The binder covered a patch of helices and loops on an enterobacterial protein of the LprI lysozyme inhibitor family. On this surface, tyrosines and an isoleucine lay among acidic side chains, offering both nonpolar packing and partners for positive charge.

Target sequence, possibly one domain of the protein: MKLNSCAVIFLAFLLPTKVWAELSQGSESDMCYQQNNDDYHRAHKCLTQKKNQIFTQYKMIVGDVNTRILKNYDGPVFKSEHPDLTVGTVYSKYFLESQKDWEKYREKICLGVASEIGEDTYDYQPAIDQCEINLTKRHIDEIKIMGVLSVQ

Starting minibinder, 67 residues: EEPIPLFAIRIDGRRYRLFRQGDDLYLIEVGSDEPVRVEDAAELLALGPASLSAPVRAFLRQYLRSQ

Backbone model:
């Protein structure tokens, strides 16, 4: 019986085929146009404000996680030559560095998404903004999964 | 005065610019100097969010309301 070939074909048909376009689309952009009677200047201002709100939330979460890392991991580093280091200071260093690297990743991938649009269009900056919103919301969820934050 | 709004559209892998001139809409393919008039803006809008960005869909809705 050759059911495996049919199953593979069905799974291929279920996979999304437009991943790049989905990074620049989201409910924030649609809501901003709806709330502003399709006026693109006001809608873009609305979208920028929503992006700034998500960025502020992200920065606050990074700060809170960093504080908890320093508090919850105050023990010495095993066999370290640096007696003043704690697990928390090492973890904090790499955590903060990883967030700076992720911010660069976010910027670069969203410029890549927007590269086919054209800097001279009314679509260009909204595409970048929505992409950065989408990635930042997903990244906030990833940070929460790390288990460093106290529940509630 | 204010620049004419210019929007990006991708149809079947080909890239276009959408703009309004007077009461008509035009598509011009990237790299071309010959715009083509949009015969049916409602059919263009019907391509939906899989093909059209929110700014483009909003622009088309405004155009259709003005007709």
């Amino acid at each position: 019986m050759k059911l495996n070939s049919c199953a593979v074909i069905f799974l291929a048909f279920l996979l999304p085929t437009k991943v790049w376009a989905e990074l620049s689309q989201g409910s924030e952009s649609d809501m901003c146009y709806q709330q502003n009677n399709d006026d693109y200047h006001r809608a873009h201002k609305c979208l920028t404000q929503k992006k700034n709100q998500i960025f502020t939330q992200y920065k606050m979460i990074v700060g809170d996680v960093n504080t908890r890392i320093l508090k919850n991991y105050d023990g010495p580093v095993f066999k370290s030559e640096h007696p003043d280091l704690t697990v928390g200071t090492v973890y904090s260093k790499y955590f903060l560095e990883s967030q700076k690297d992720w911010e660069k990743y976010r910027e670069k991938i969203c410029l890549g998404v927007a590269s086919e649009i054209g800097e001279d269009t009314y679509d260009y900056q909204p595409a970048i903004d929505q992409c950065e919103i989408n990635l930042t919301k997903r990244h906030i969820d990833e940070i929460k999964i790390m288990g460093v934050l106290s529940v509630q | 005065e204010e620049p004419i709004p210019l929007f990006a559209i991708r149809i079947d892998g080909r890239r276009y610019r959408l703009f309004r001139q007077g009461d008509d809409l035009y598509l011009i393919e990237v790299g071309s100097d010959e715009p083509v008039r949009v015969e049916d803006a409602a059919e263009l809008l019907a391509l939906g969010p899989a093909s059209l960005s929110a700014p483009v869909r909003a622009f088309l809705r405004q155009y259709l309301r003005s007709q």

The structures and binding effects described here were computed, and none is an experimental observation. Each variant was made from the template, the best design up to that point, and compared with it.

A42R, in the binder's first helix, left predicted binding about the same. Neither alanine nor arginine made steady contact with the target, so the added charge apparently had no partner. The starting design remained the template.

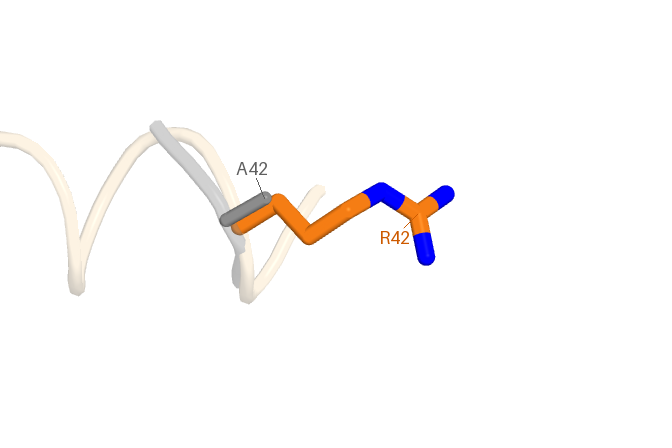
A42R, with no target residue near enough to draw; close-ups show old side chains in gray, new ones in orange and target residues in blue. Dashes in these pictures mark polar contacts in a single prediction; the text goes by what most predictions agree on, which may be fewer bonds.

P49K with Q62H gave a poorer predicted binder. The backbone of loop residue P49 had hydrogen-bonded to target Q25, while Q62, in the second helix, had packed against target D38 and hydrogen-bonded to its backbone. The variant could not be placed reliably, and either edit might have been responsible.

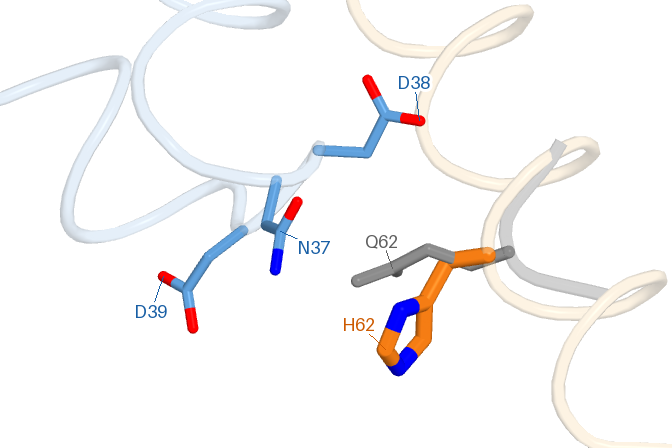
Q62H beside target N37, D38 and D39.

The variant carrying L6I and A58R underperformed badly in silico. Loop residue L6 had packed on target T121 and paired its backbone with target Y122, and A58, in the second helix, had rested against target Y33 and D38. No dependable pose emerged. Isoleucine's branching near the backbone might have disturbed the pairing, or arginine might have overfilled the space around the alanine.

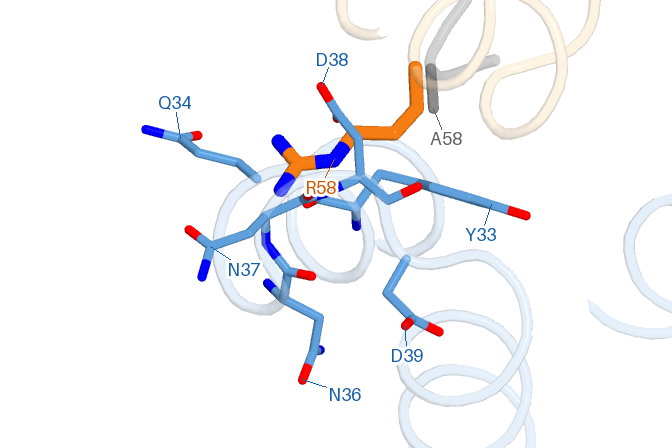
A58R among target Y33, Q34 and N36 to D39, with the variant overlaid on the template's pose.

With F7N and A58H, predicted binding was much weaker. F7, in the first strand, had packed on target Y122 and D123. The variant thus gave up an aromatic ring while placing a histidine where a methyl group had met target Y33 and D38. Its placement was uncertain, and the two effects could not be separated.

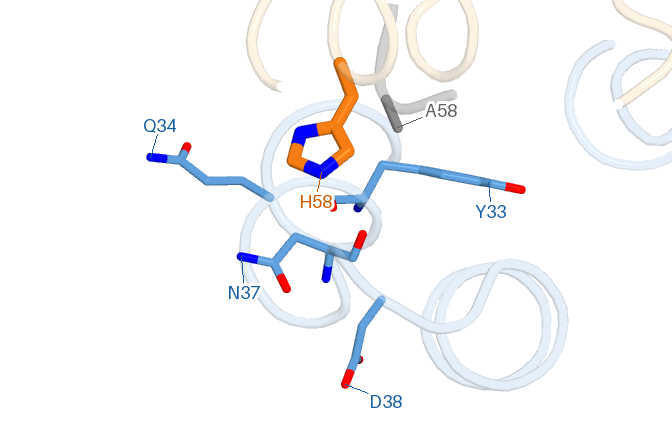
A58H near target Y33, Q34, N37 and D38.

F7E performed about as well as the template in silico. The pose shifted, and the glutamate left target Y122 to pack on I117 and T121, hydrogen-bonding to the target's G118 backbone and, through its own backbone, to D123. Binder I4 took over packing on target Y122, and binder L6 moved from target T121 to Y40. These gains may have offset the lost contacts and the like charge of nearby target D120. The edit was not kept.

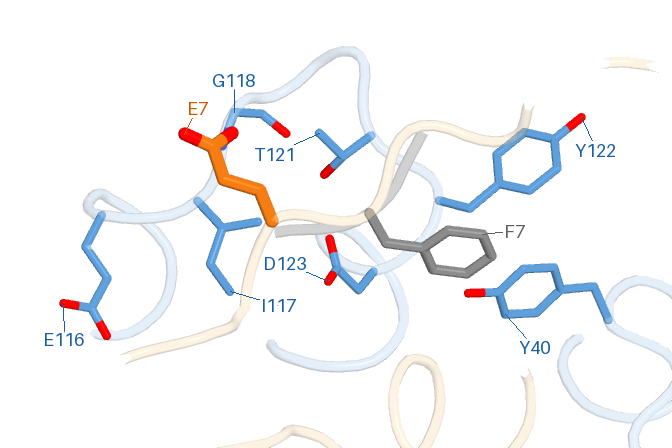
F7E with target Y40, E116 to G118 and T121 to D123.

Predicted binding weakened with R57E. In the second helix, R57 had formed a salt bridge with target D30. The variant's pose was unresolved, but reversing the charge plausibly turned attraction into repulsion.

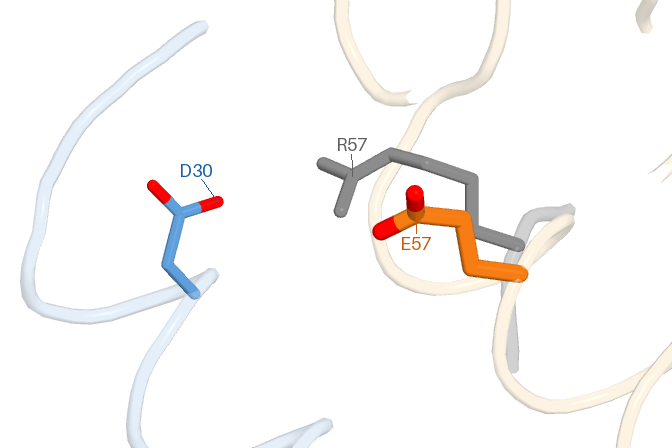
R57E and target D30.

P5W also made a poorer predicted binder. The loop proline had packed on target Y122, and the model found no convincing arrangement with tryptophan. Proline's compact ring and restricted backbone may have suited a segment lying so close to the target.

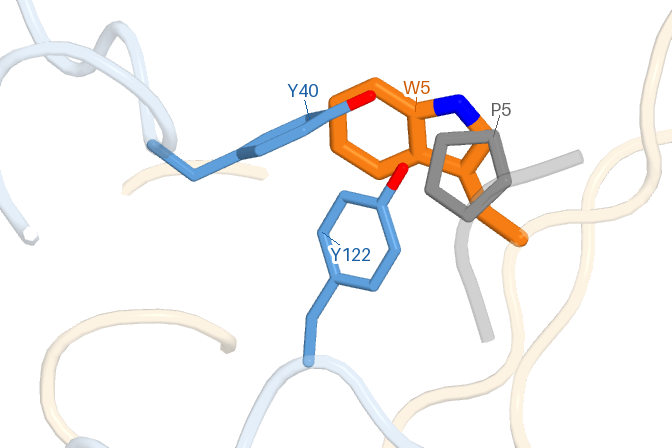
P5W near target Y40 and Y122, superimposed on the template's pose.

R17L combined with A58H underperformed by a wide margin in silico, with no trustworthy pose. R17, in the second strand, had packed on target T121, and leucine removed both its reach and its charge. Still, this variant shared A58H with an earlier one that fared similarly, which cast suspicion on crowding near target Y33 and D38.

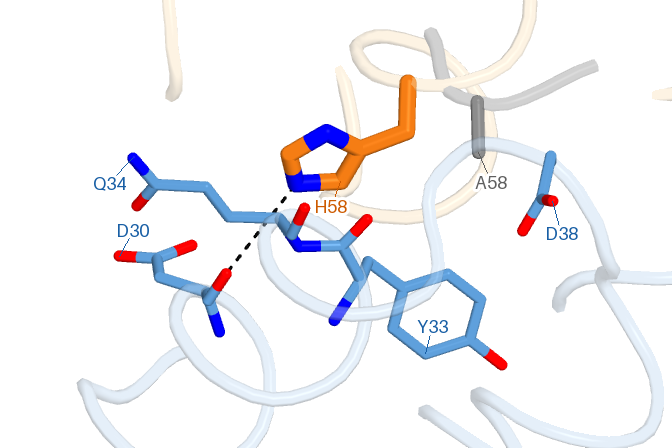
A58H alongside target D30, Y33, Q34 and D38.

For R17Y with R57K, predicted binding was weaker. Lysine preserved the salt bridge to target D30, whereas tyrosine only grazed target E116, G118 and T121, in place of arginine's packing on T121. The contacts therefore pointed toward position 17 as the likelier cause.

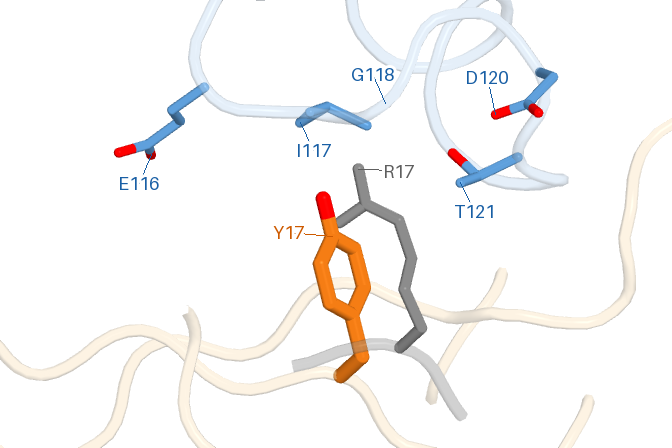
R17Y facing target E116 to G118, D120 and T121.

V56Y produced a far poorer predicted binder. The valine, in the second helix, had only brushed target D123, and the tyrosine variant had no reliable placement. A light contact need not mean spare room, and the ring may have been too large to fit here.

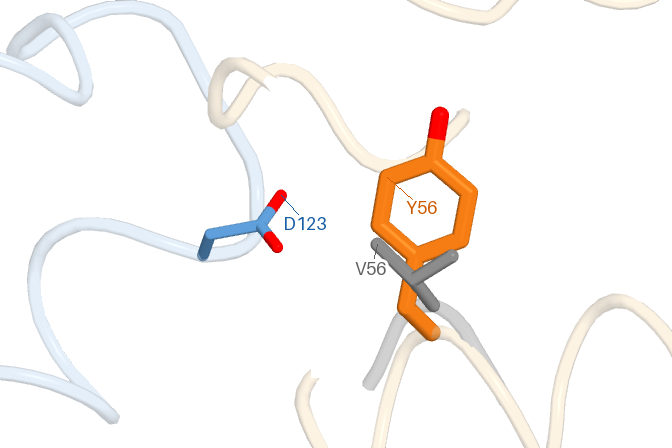
V56Y and target D123, with the variant laid over the template's pose.

Pairing R57K with A58R made predicted binding much weaker and left the pose in doubt. The original residues had bridged to target D30 and packed on target Y33 and D38, respectively. Since lysine had already maintained that bridge in another variant, the bulk at position 58 seemed the more probable problem.

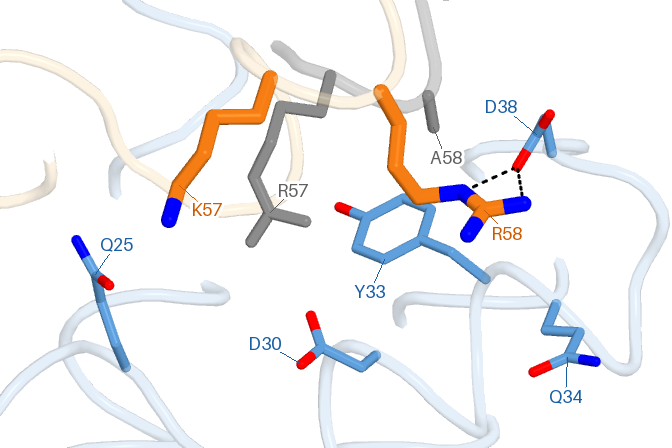
R57K and A58R with target Q25, D30, Y33, Q34 and D38.

A58E and R65Q together underperformed in silico. Glutamate brought bulk and negative charge to a position that had touched target D38, while glutamine removed the charge behind R65's salt bridge from the second helix to the same aspartate. Both were plausible penalties, though the geometry was too uncertain to distinguish them.

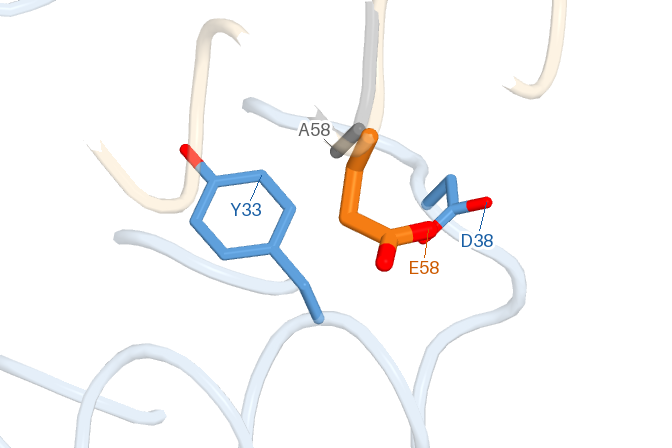
A58E beside target Y33 and D38, overlaid on the template's pose.

The F7Y and V56F variant was a poorer predicted binder, without a well-defined pose. It added a hydroxyl to the ring that had packed on target Y122 and D123, and again put an aromatic residue where valine had skimmed D123. The result was consistent with limited space at position 56, although F7Y could have contributed.

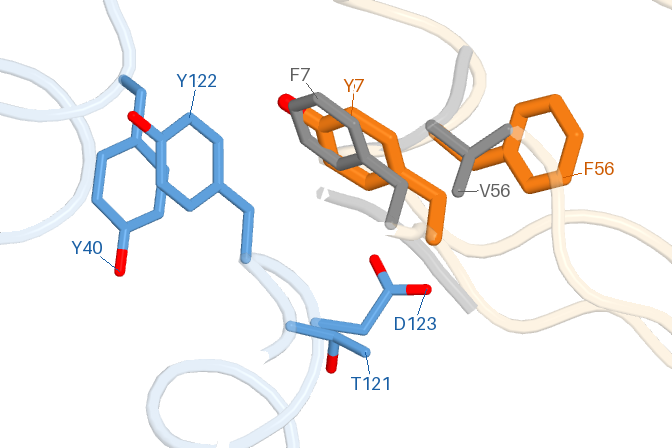
F7Y and V56F near target Y40 and T121 to D123.

R17Y on its own weakened predicted binding. No pose was secure, but the edit was evidently unfavorable without R57K. Arginine's flexible, positive side chain, which had packed on target T121, probably suited this acidic loop better than a rigid, neutral ring.

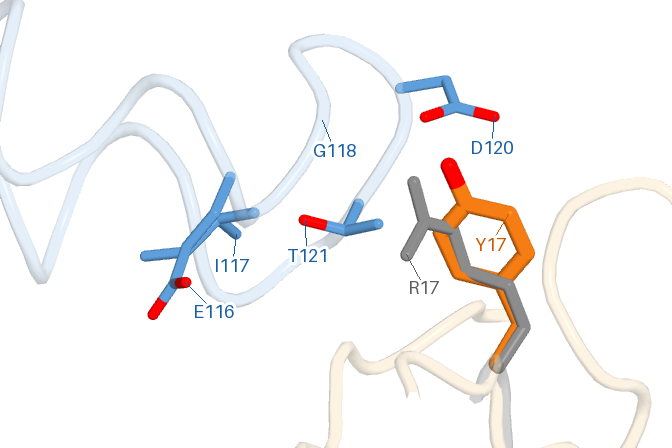
R17Y by target E116 to G118, D120 and T121, superimposed on the template's pose.

L52W made no clear difference to predicted binding. Like the leucine, the tryptophan at this loop position scarcely reached target Q25, so its extra surface apparently went unused. The backbone hydrogen bond to Q25 passed from binder P49 to S51, and binder A54 lost its packing on target D30. The template was still the starting design.

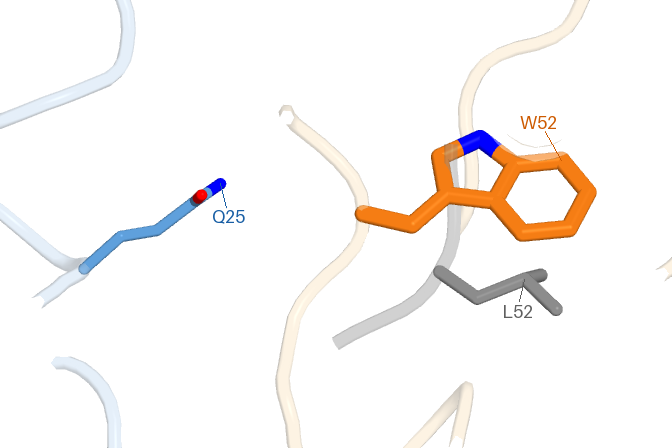
L52W next to target Q25.

S53R with V56A outperformed the template in silico. Loop residue S53 had hydrogen-bonded to target D123. Arginine instead formed salt bridges with target E22 and E116, hydrogen-bonded to S24 and packed on I117, using both its charged tip and its long aliphatic stem. Alanine, like valine, barely met target D123. The new contacts suggested a leading role for arginine, but neither edit was tested alone. Both were carried into the new template.

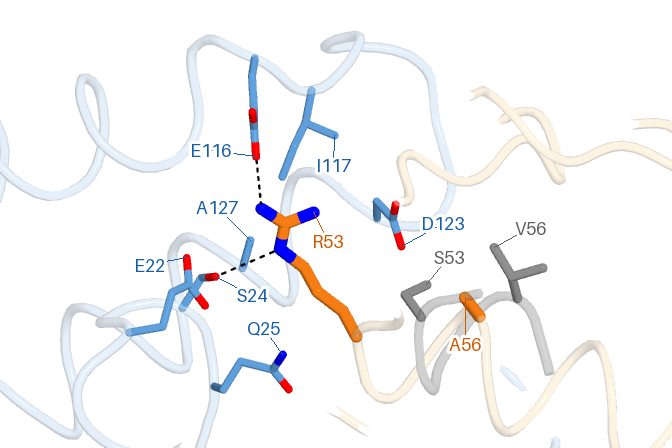
S53R and V56A with target E22, S24, Q25, E116, I117, D123 and A127.

Adding A8W made predicted binding stronger. This first-strand alanine had packed on target I117 and hydrogen-bonded through its backbone to target D123. Tryptophan kept both interactions, extended the packing to target E116, T121 and D123, and hydrogen-bonded to the E116 backbone. Its broad ring and NH donor seemed to fill underused space. Binder F7 lost its packing on target D123, but binder A56 gained a backbone hydrogen bond to it, and binder L6 now packed on target D120. This variant became the template.

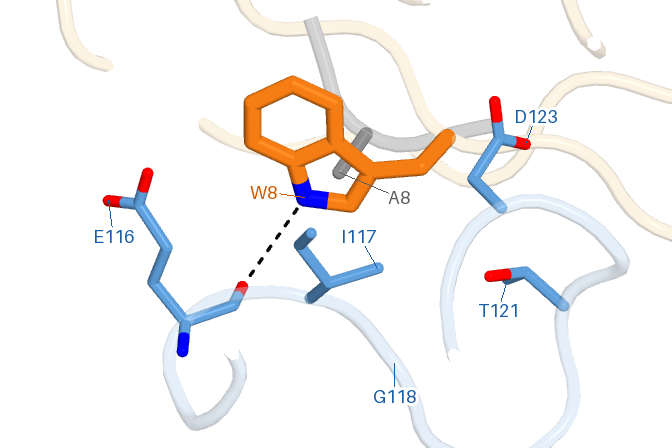
A8W among target E116 to G118, T121 and D123.

R61I yielded a better predicted binder. The arginine, in the second helix, had formed a salt bridge with target D38, whereas isoleucine made no steady target contact. Binder A58 moved from target D38 to N37, binder Q62 gained a hydrogen bond to N37, and binder F7 packed on target Y40. Meanwhile, binder R57 lost its bridge to target D30, and binder A54 its packing on target S29. The helix may have settled more favorably, though the contacts did not fully explain the gain. The edit was retained.

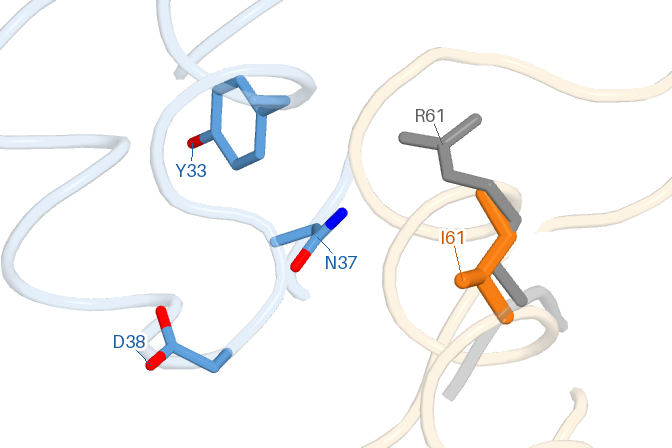
R61I with target Y33, N37 and D38.

The best design overall combined A8W, S53R, V56A and R61I. Its modelled interface was confident, and its predicted binding was much stronger than that of the starting design.

Final sequence: EEPIPLFWIRIDGRRYRLFRQGDDLYLIEVGSDEPVRVEDAAELLALGPASLRAPARAFLIQYLRSQ

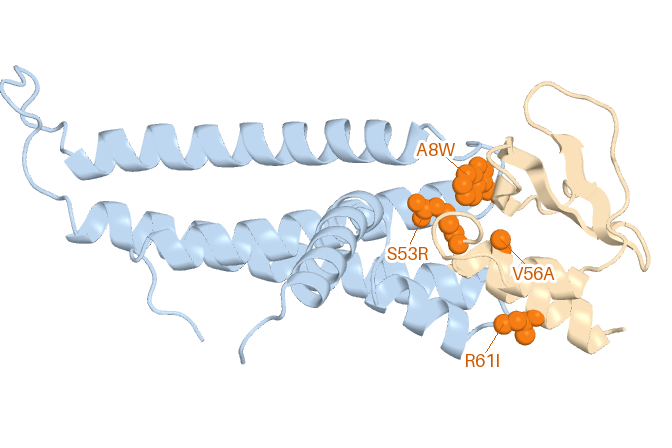
The final complex, with the target in pale blue, the binder in pale orange and side chains that differ from the start as orange spheres.

The predictions favored a binder that gripped the target's loop and adjoining helix from E116 to D123. Tryptophan at binder position 8 supplied broad packing, the backbones of binder L6, W8 and A56 supplied hydrogen bonds, and binder P5 and F7 covered target Y122. Arginine suited this acidic region: in the final model, binder R10 bridged to target E116 and binder R17 to target D120, while binder R53 packed on target I117 and D123 and hydrogen-bonded to target S24. Along the second helix, compact A54 and P55 met target Y33, F59 met target Y40, and polar Q62 and R65 hydrogen-bonded to target N37.

The predictions also favored small side chains at binder positions 56 and 58, although 58 was never edited alone. They disfavored tryptophan at 5, tyrosine at 17 and 56, and glutamate at 57. Not every salt bridge needed preserving, since those from binder positions 57 and 61 were absent from the best design. Added bulk or charge was most promising where it reached the target and had room to fit.